# Mutating a minibinder against the epimerase UlaE

An exposed β-strand edge beside a helix poses a mixed chemical problem: a partner must satisfy backbone hydrogen bonds, cover nonpolar side chains and accommodate nearby charges. The target here was L-ribulose-5-phosphate 3-epimerase UlaE from bacterium 1XD42-8. All structures and binding changes below came from computed predictions, and none was measured.

Target sequence: MNTVEKAKEIVMHIHSPYLQIYPDIGNITNAAVAEGKDVLLDLNSGFGSLVAMHLKETKPGQFRDMMYGEGHVNFSEAIKTAWTMGVRRFVTEFWYQENDDWKDDVLFSRIFISRLLNKEQKNHA

Starting binder: RNGFRRVRVIDLGNRYAEIWRHERDGYYVVVSRDRRGRILSIHILFVPDDDVEETIALILANLAQ

This is the structural model for those sequences.
Amino acid sequence: MNTVEKAKEIVMHIHSPYLQIYPDIGNITNAAVAEGKDVLLDLNSGFGSLVAMHLKETKPGQFRDMMYGEGHVNFSEAIKTAWTMGVRRFVTEFWYQENDDWKDDVLFSRIFISRLLNKEQKNHA
Amino acid sequence: RNGFRRVRVIDLGNRYAEIWRHERDGYYVVVSRDRRGRILSIHILFVPDDDVEETIALILANLAQ
């Protein structure tokens, strides 16, 4: 269940604050590409229900085992859209391959995402 | 090392999560691992300090599924 509209419907039926919409842009991008739909339009359909945005890099049909910059997610536009909707909580996620240098991966990922978030923070200051 | 300190370990049943803090920059990282200690996923928080606890709770709820 990877579209924002479908997740919102589930949240409305359960009434749990911990089940509010927490979309992952990588999952949404892959679902939209598979269905030929607009990623940003799907995000906008969740207005008023988004509490945070999950940021994962993906490729068509692939949801794991890649780093930021290796796939097809437009993080700049996703973050800009979310920021405009009032989202201020962002969480990265990446699935890890067998590499014990996870701290280096964290440092790389933080730099990648922070540059995009800092840009939006300046634009809306 | 690298300025990260493990501040908490949380049992989720078939997996567990480690909460790490980068001491110099003050941000949090959630590392999920299987029962053998192999890393499954890593989450980095970009949230205000007041939202850290709630955000971690959301991440843990998703990991427990």

The binder had 65 residues, so higher numbers always denote the target; lower-numbered target residues are labelled as such. The binder's fourth strand paired with the target strand at Phe90, Thr92 and Phe94. Its sheet faced the helix running from Trp102 to Leu117, and its own helix lay by Arg89 and Val91. Each mutant was built from, and compared with, the best design so far, called the working design.

## Phe4Leu, Tyr27Phe and Ser41Thr

Phe4 touched Lys103, Val106 and Leu107, Tyr27 lay against Arg110, and Ser41 against Trp95. Following these mutations, the complex showed essentially unchanged predicted binding, and the starting design stayed. Leu4 lost Leu107, Phe27 added Val106, and Thr41 kept Trp95. These conservative swaps apparently preserved enough packing.

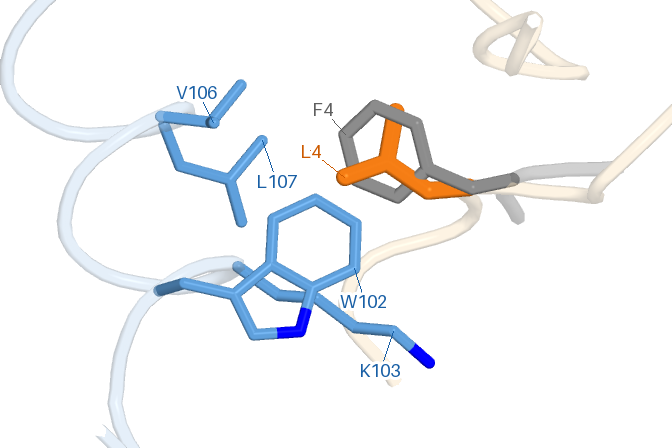
Phe4Leu near target Trp102, Lys103, Val106 and Leu107, with the old side chain gray, the new orange and the target blue. In every panel, a dashed line is a polar contact in that particular model; the text follows the consensus of the predictions, so the two can differ.

## Arg33Leu, Arg38Leu and Leu40Trp

The original residues only grazed the target: Arg33 at Trp102, Arg38 at Glu98, and Leu40 at Trp95 and Tyr96. The variant was predicted to bind more weakly and was dropped. It docked differently, with Leu38 against Trp83 and Phe90, and Trp40 against Thr92 and the target helix. The added hydrophobic surface may have encouraged this alternative arrangement.

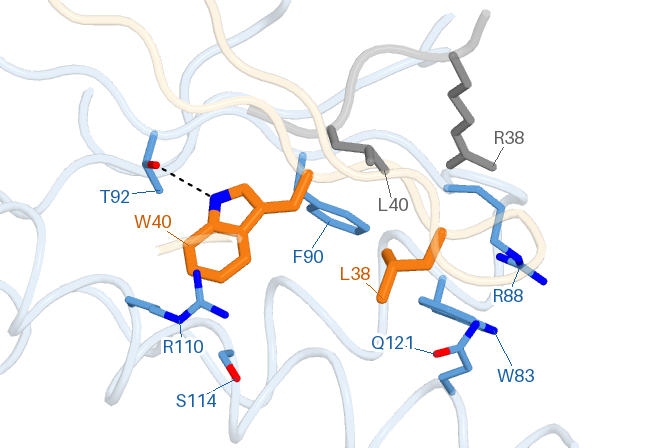
Leu40Trp and Arg38Leu near target Trp83, Phe90, Thr92 and Arg110, with the old binder overlaid on the new pose.

## Phe4Ala and Val31Ile

Phe4 covered Lys103, Val106 and Leu107, while Val31 met Trp102. The predicted effect on binding was a large reduction, and the mutant was discarded. Ile31 still met Trp102, but Ala4 made no lasting contact, and Asn2 and Trp20 both lost Lys103. Alanine may have been too small to support this corner, although Ile31 could share the blame.

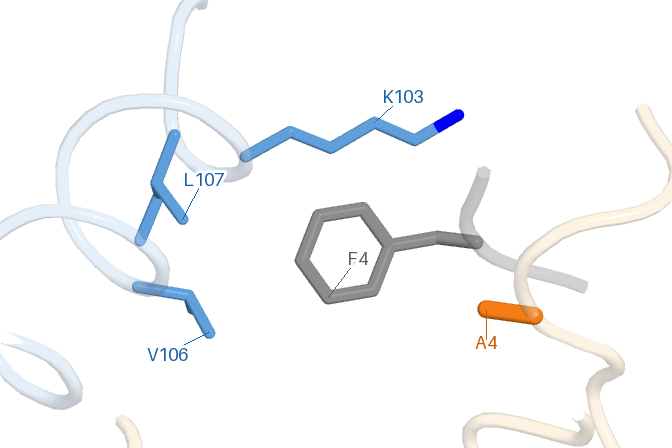
Phe4Ala near target Lys103, Val106 and Leu107.

## Glu54Gln and Leu58Glu

In the binder's helix, Glu54 formed a salt bridge with Arg89, and Leu58 brushed target Tyr18 and Tyr22. Engineered into the working design, the pair tightened predicted binding and was carried forward. Glu58 took over the salt bridge, Asp51 lost its own, and Thr55 gained a hydrogen bond to Arg89. A carboxylate one turn along was probably better placed for this arginine.

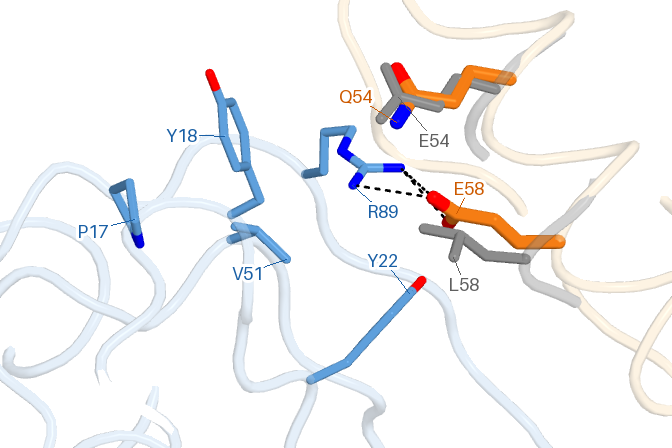
Leu58Glu and Glu54Gln near target Tyr18, Tyr22 and Arg89.

## His22Asp, Ser41Phe and Thr55Ala

Binder His22 skimmed Leu107, Ser41 contacted Trp95, and Thr55 hydrogen-bonded to Arg89. Predicted binding held, so the working design was unchanged. Phe41 stayed against Trp95 and Ala55 lost the hydrogen bond, while new ones joined Leu40 to Tyr96 and His43 to Glu93. Gains and losses may have cancelled.

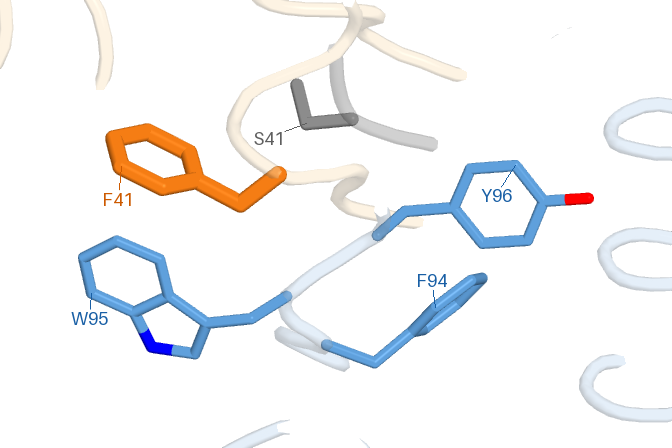
Ser41Phe near target Phe94, Trp95 and Tyr96.

## Ile39Tyr, Ile42Tyr and Val47Glu

Both isoleucines touched Trp102, Ile42 also paired with Phe94, and Val47 rested against Arg89. Following these mutations, modelled binding was impaired, and they were not kept. The tyrosines retained those contacts, but Glu47 found no steady partner and Asp51 left Arg89. An acid near an arginine did not guarantee a salt bridge, and the rings may also have crowded the site.

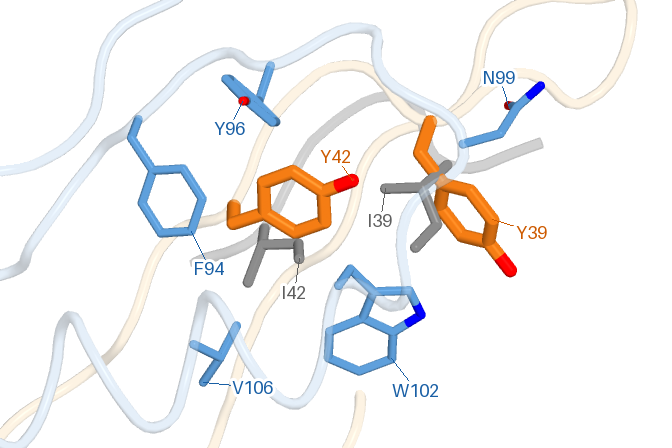
Ile42Tyr and Ile39Tyr near target Phe94, Tyr96, Trp102 and Val106.

## Pro48Tyr and Glu58Val

Pro48 lay at the fringe of Arg88 and Arg89, and Glu58 bridged to Arg89. This variant was expected to bind more weakly and was set aside. Tyr48 reached Trp83, Arg88, Leu117 and Gln121, and Asp49 formed a salt bridge with Arg89. However, Val58 met only target Ile14 and Tyr22, and Val47 and Thr55 also lost Arg89. Those losses perhaps outweighed the gains.

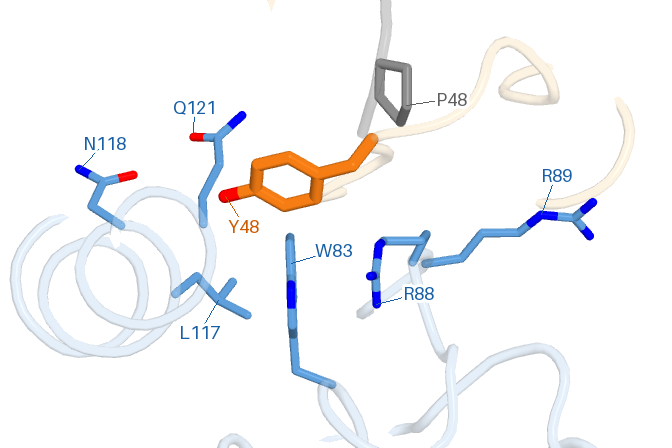
Pro48Tyr near target Trp83, Arg88, Leu117 and Gln121.

## Ile39Leu and Val47Leu

These two loop residues contacted Trp102 and Arg89, respectively. The computed effect on binding was a reduction, and neither mutation was retained. Both leucines kept their partners, and Leu39 added Tyr96, so the contacts did not explain the result.

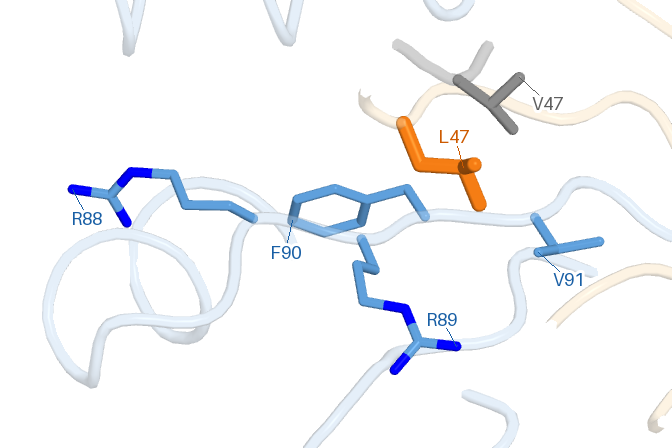
Val47Leu near target Arg88, Arg89, Phe90 and Val91.

## Asn2His, Ile42Ser and Asn62Arg

Asn2 touched Lys103 and Leu107 and hydrogen-bonded to Asp104. Ile42 lay against Phe94 and Trp102, while Asn62 had no steady partner. Together, the mutations tightened predicted binding, giving a new working design.

His2 kept the earlier contacts. Ser42 preserved the backbone pairing with Phe94 and added a hydrogen bond to Tyr96. Arg62 reached target Tyr22 and His54, hydrogen-bonding to the tyrosine's backbone. The new polar bonds plausibly helped, though no mutation was tested alone.

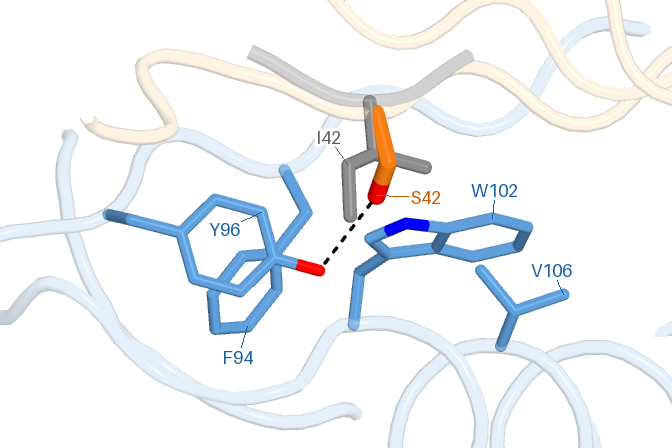
Ile42Ser near target Phe94, Tyr96, Trp102 and Val106.

## Arg1Lys and Gly37Glu

Arg1 sat near the like-charged Lys103, and Gly37 grazed Asn99. Modelled binding held level, and the mutant was not adopted. Neither new side chain engaged the target, and Arg38 and Ile39 lost Asn99, suggesting that these peripheral contacts mattered little.

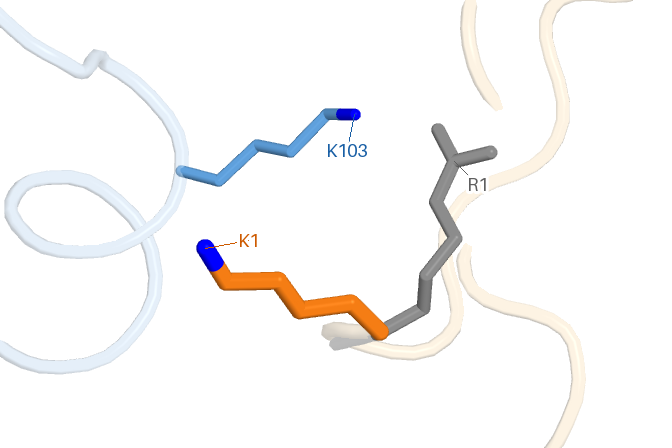
Arg1Lys near target Lys103.

## Leu40Tyr and His43Gln

Leu40 touched Trp95 and paired with Tyr96 through its backbone, while His43 met Val91 and Glu93. Following the mutations, predicted binding was about the same, and the working design stood. Both replacements kept these contacts, Gln43 added Thr92, and Arg62 bridged to Glu93. Because strand pairing uses the backbone, it can often survive side-chain changes.

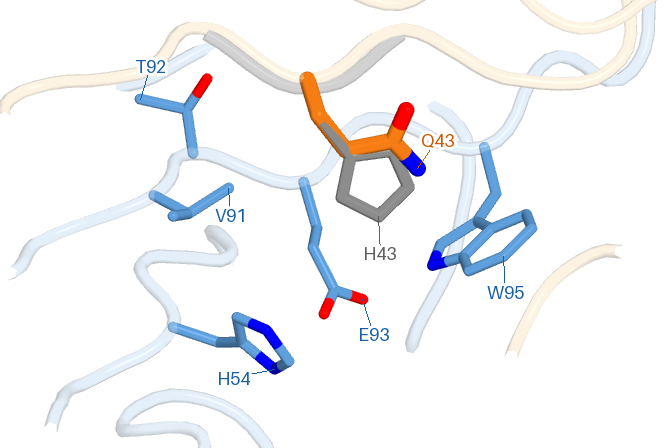
His43Gln near target His54, Val91, Thr92 and Glu93.

## Phe4Val and Asn14Asp

Phe4 now touched Trp102, Lys103, Val106 and Leu107, whereas Asn14 made no lasting contact. The variant was predicted to bind more strongly and became the working design. Val4 retained only Lys103, and Asp14 stayed clear of the target, so contacts did not explain the gain. Valine's preference for β-strands, which alanine lacks, or the added negative charge might have contributed.

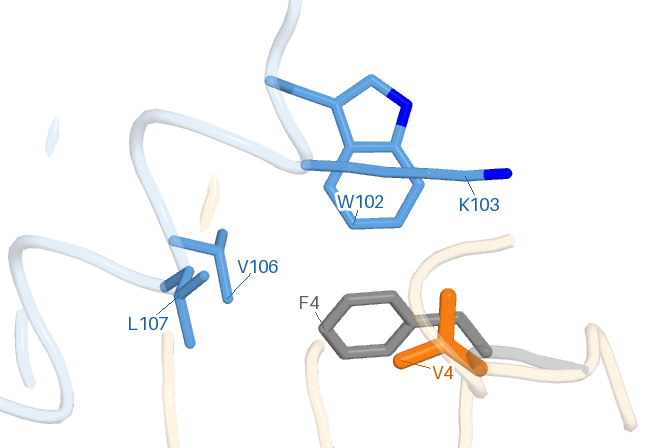
Phe4Val near target Trp102, Lys103, Val106 and Leu107.

## Pro48Tyr and Glu58Trp

Pro48 again only brushed Arg88 and Arg89, while Glu58 touched target Tyr22 and bridged to Arg89. The predicted effect was neutral, and the pair was left behind. Tyr48 made the same contacts as before, Trp58 covered target Tyr22, Val51, Ala52 and Arg89, and Asp49 and Asp51 both bridged to Arg89. Unlike valine, tryptophan still reached the arginine, which perhaps helped offset the lost glutamate.

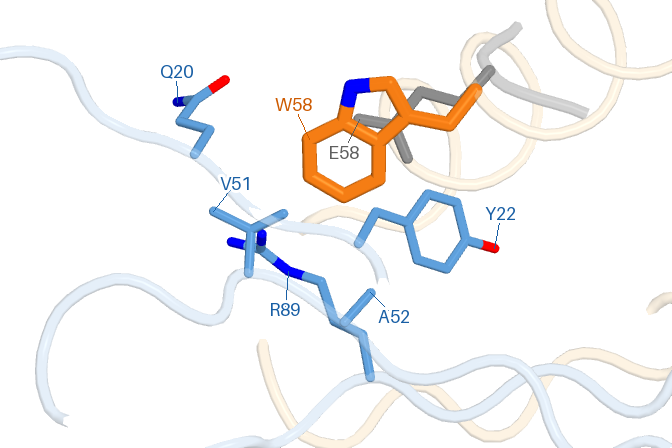
Glu58Trp near target Tyr22, Val51, Ala52 and Arg89.

## His2Asn, Ser42Ile and Arg62Asn

His2, Ser42 and Arg62 hydrogen-bonded to target Asp104, Tyr96 and Tyr22, respectively. Restoring the starting residues loosened predicted binding, so the reversal was rejected. All three bonds disappeared, although Ile42 lay against Phe94, Tyr96, Trp102 and Val106. Broader nonpolar contact apparently did not replace the polar interactions.

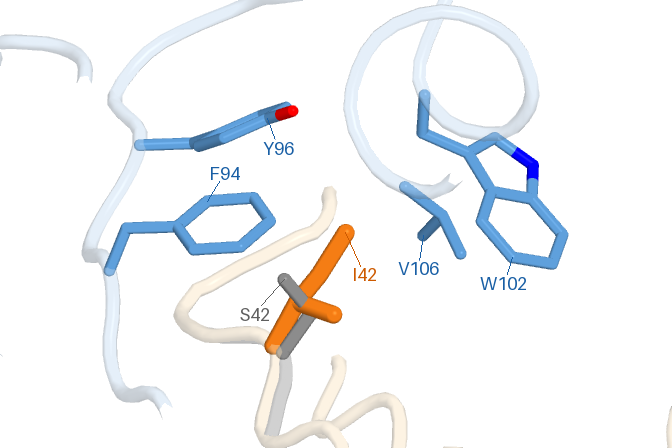
Ser42Ile near target Phe94, Tyr96, Trp102 and Val106.

## Asp25Asn and Val47Ala

Asp25 formed a salt bridge with Arg110, and Val47 touched Arg89. Computed binding held, leaving the working design in place. Asn25 only skimmed Arg110, while Ala47 still met Arg89. The salt bridge seemed dispensable, and a small residue sufficed at position 47.

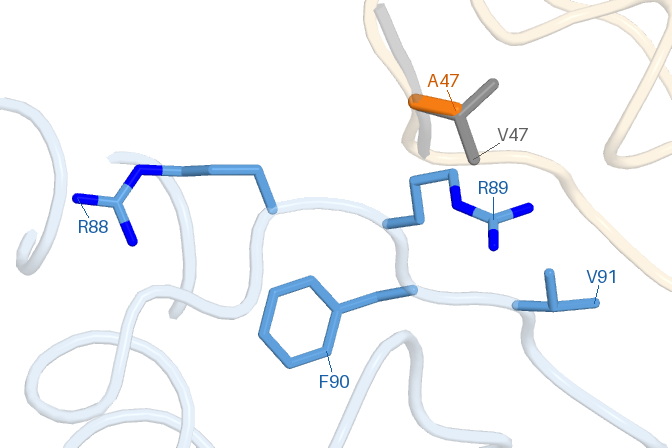
Val47Ala near target Arg88, Arg89, Phe90 and Val91.

## Ile39Lys and Ile44Tyr

Ile39 contacted Tyr96 and Trp102. Ile44 paired with Thr92 and nestled against Val106, Ser109 and Arg110. Following these mutations, predicted binding was severely impaired, and the mutant was discarded. Lys39 lost Trp102, Tyr44 lost Ser109, and His2 and Val4 came away from Lys103. Tyrosine may have been too bulky between the target's strand and helix, and lysine a poor substitute for a branched hydrophobe.

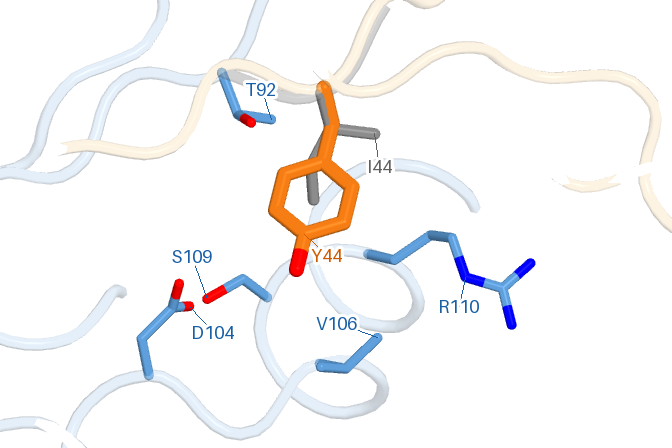
Ile44Tyr near target Thr92, Val106, Ser109 and Arg110.

## His43Met, Asp51Pro and Arg62Ala

His43 met Val91 and Glu93, Asp51 touched Arg89, and Arg62 engaged target Tyr22 and His54. The variant was expected to bind far more weakly and was dropped. Met43 broadened its contacts and Asp50 bridged to Arg89, but Pro51 and Ala62 had no steady partners. Losing Arg62 was a plausible cause, though proline might also have disturbed the binder's helix.

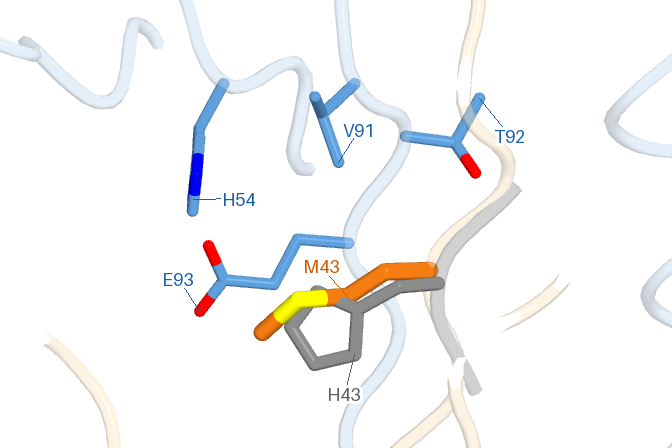
His43Met near target His54, Val91, Thr92 and Glu93.

## His2Ala and Pro48Thr

His2 touched Lys103 and hydrogen-bonded to Asp104, while Pro48 grazed Arg88 and Arg89. The predicted effect was neutral, and the working design remained. Neither new residue held the target, although Val4 gained Trp102. His2 thus seemed dispensable, pointing to Ser42, Arg62 or both as the likelier source of their group's earlier gain.

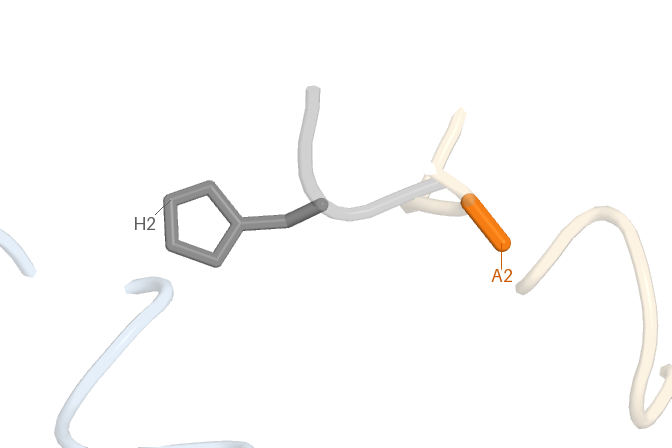
His2Ala with the old binder overlaid on the new pose and no target residue close enough to be drawn.

## What the predictions favored

The best design carried Asn2His, Phe4Val, Asn14Asp, Ile42Ser, Glu54Gln, Leu58Glu and Asn62Arg. It was predicted to bind far better than the starting design, with a confidently modelled interface.

Final binder: RHGVRRVRVIDLGDRYAEIWRHERDGYYVVVSRDRRGRILSSHILFVPDDDVEQTIAEILARLAQ

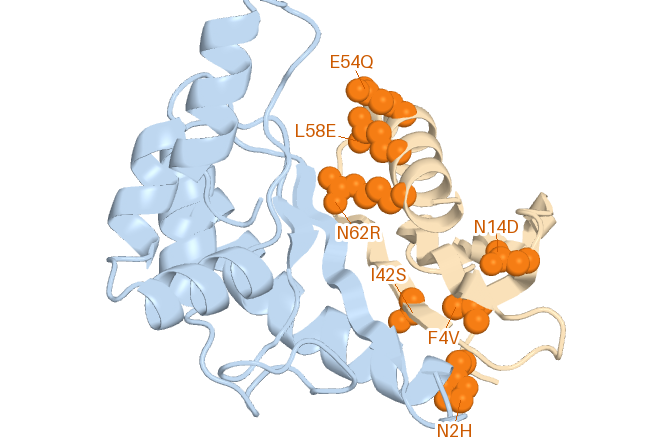
The final complex, with the target pale blue, the binder pale orange and side chains differing from the start as orange spheres.

The predictions favored a binder strand pairing through positions 40, 42, 44 and 46 with target Tyr96, Phe94, Thr92 and Phe90. Beside it, isoleucine at 39 covered Trp102, isoleucine at 44 met the target helix, and Phe46, never varied, covered Ile113 and Leu117. The preferred polar set combined a small hydroxyl side chain at 42 for Tyr96, glutamate at 58 for Arg89, and arginine at 62 for target Tyr22 and His54. Valine or a larger hydrophobe suited position 4, while positions 1, 2, 25 and 41 tolerated change.

Since mutations came in groups, the warnings were tentative. The predictions disfavored replacing Ile39, placing tyrosine at 42 or 44, shrinking position 4 to alanine, enlarging Val47, removing Arg62, and adding hydrophobic surface together at 33, 38 and 40.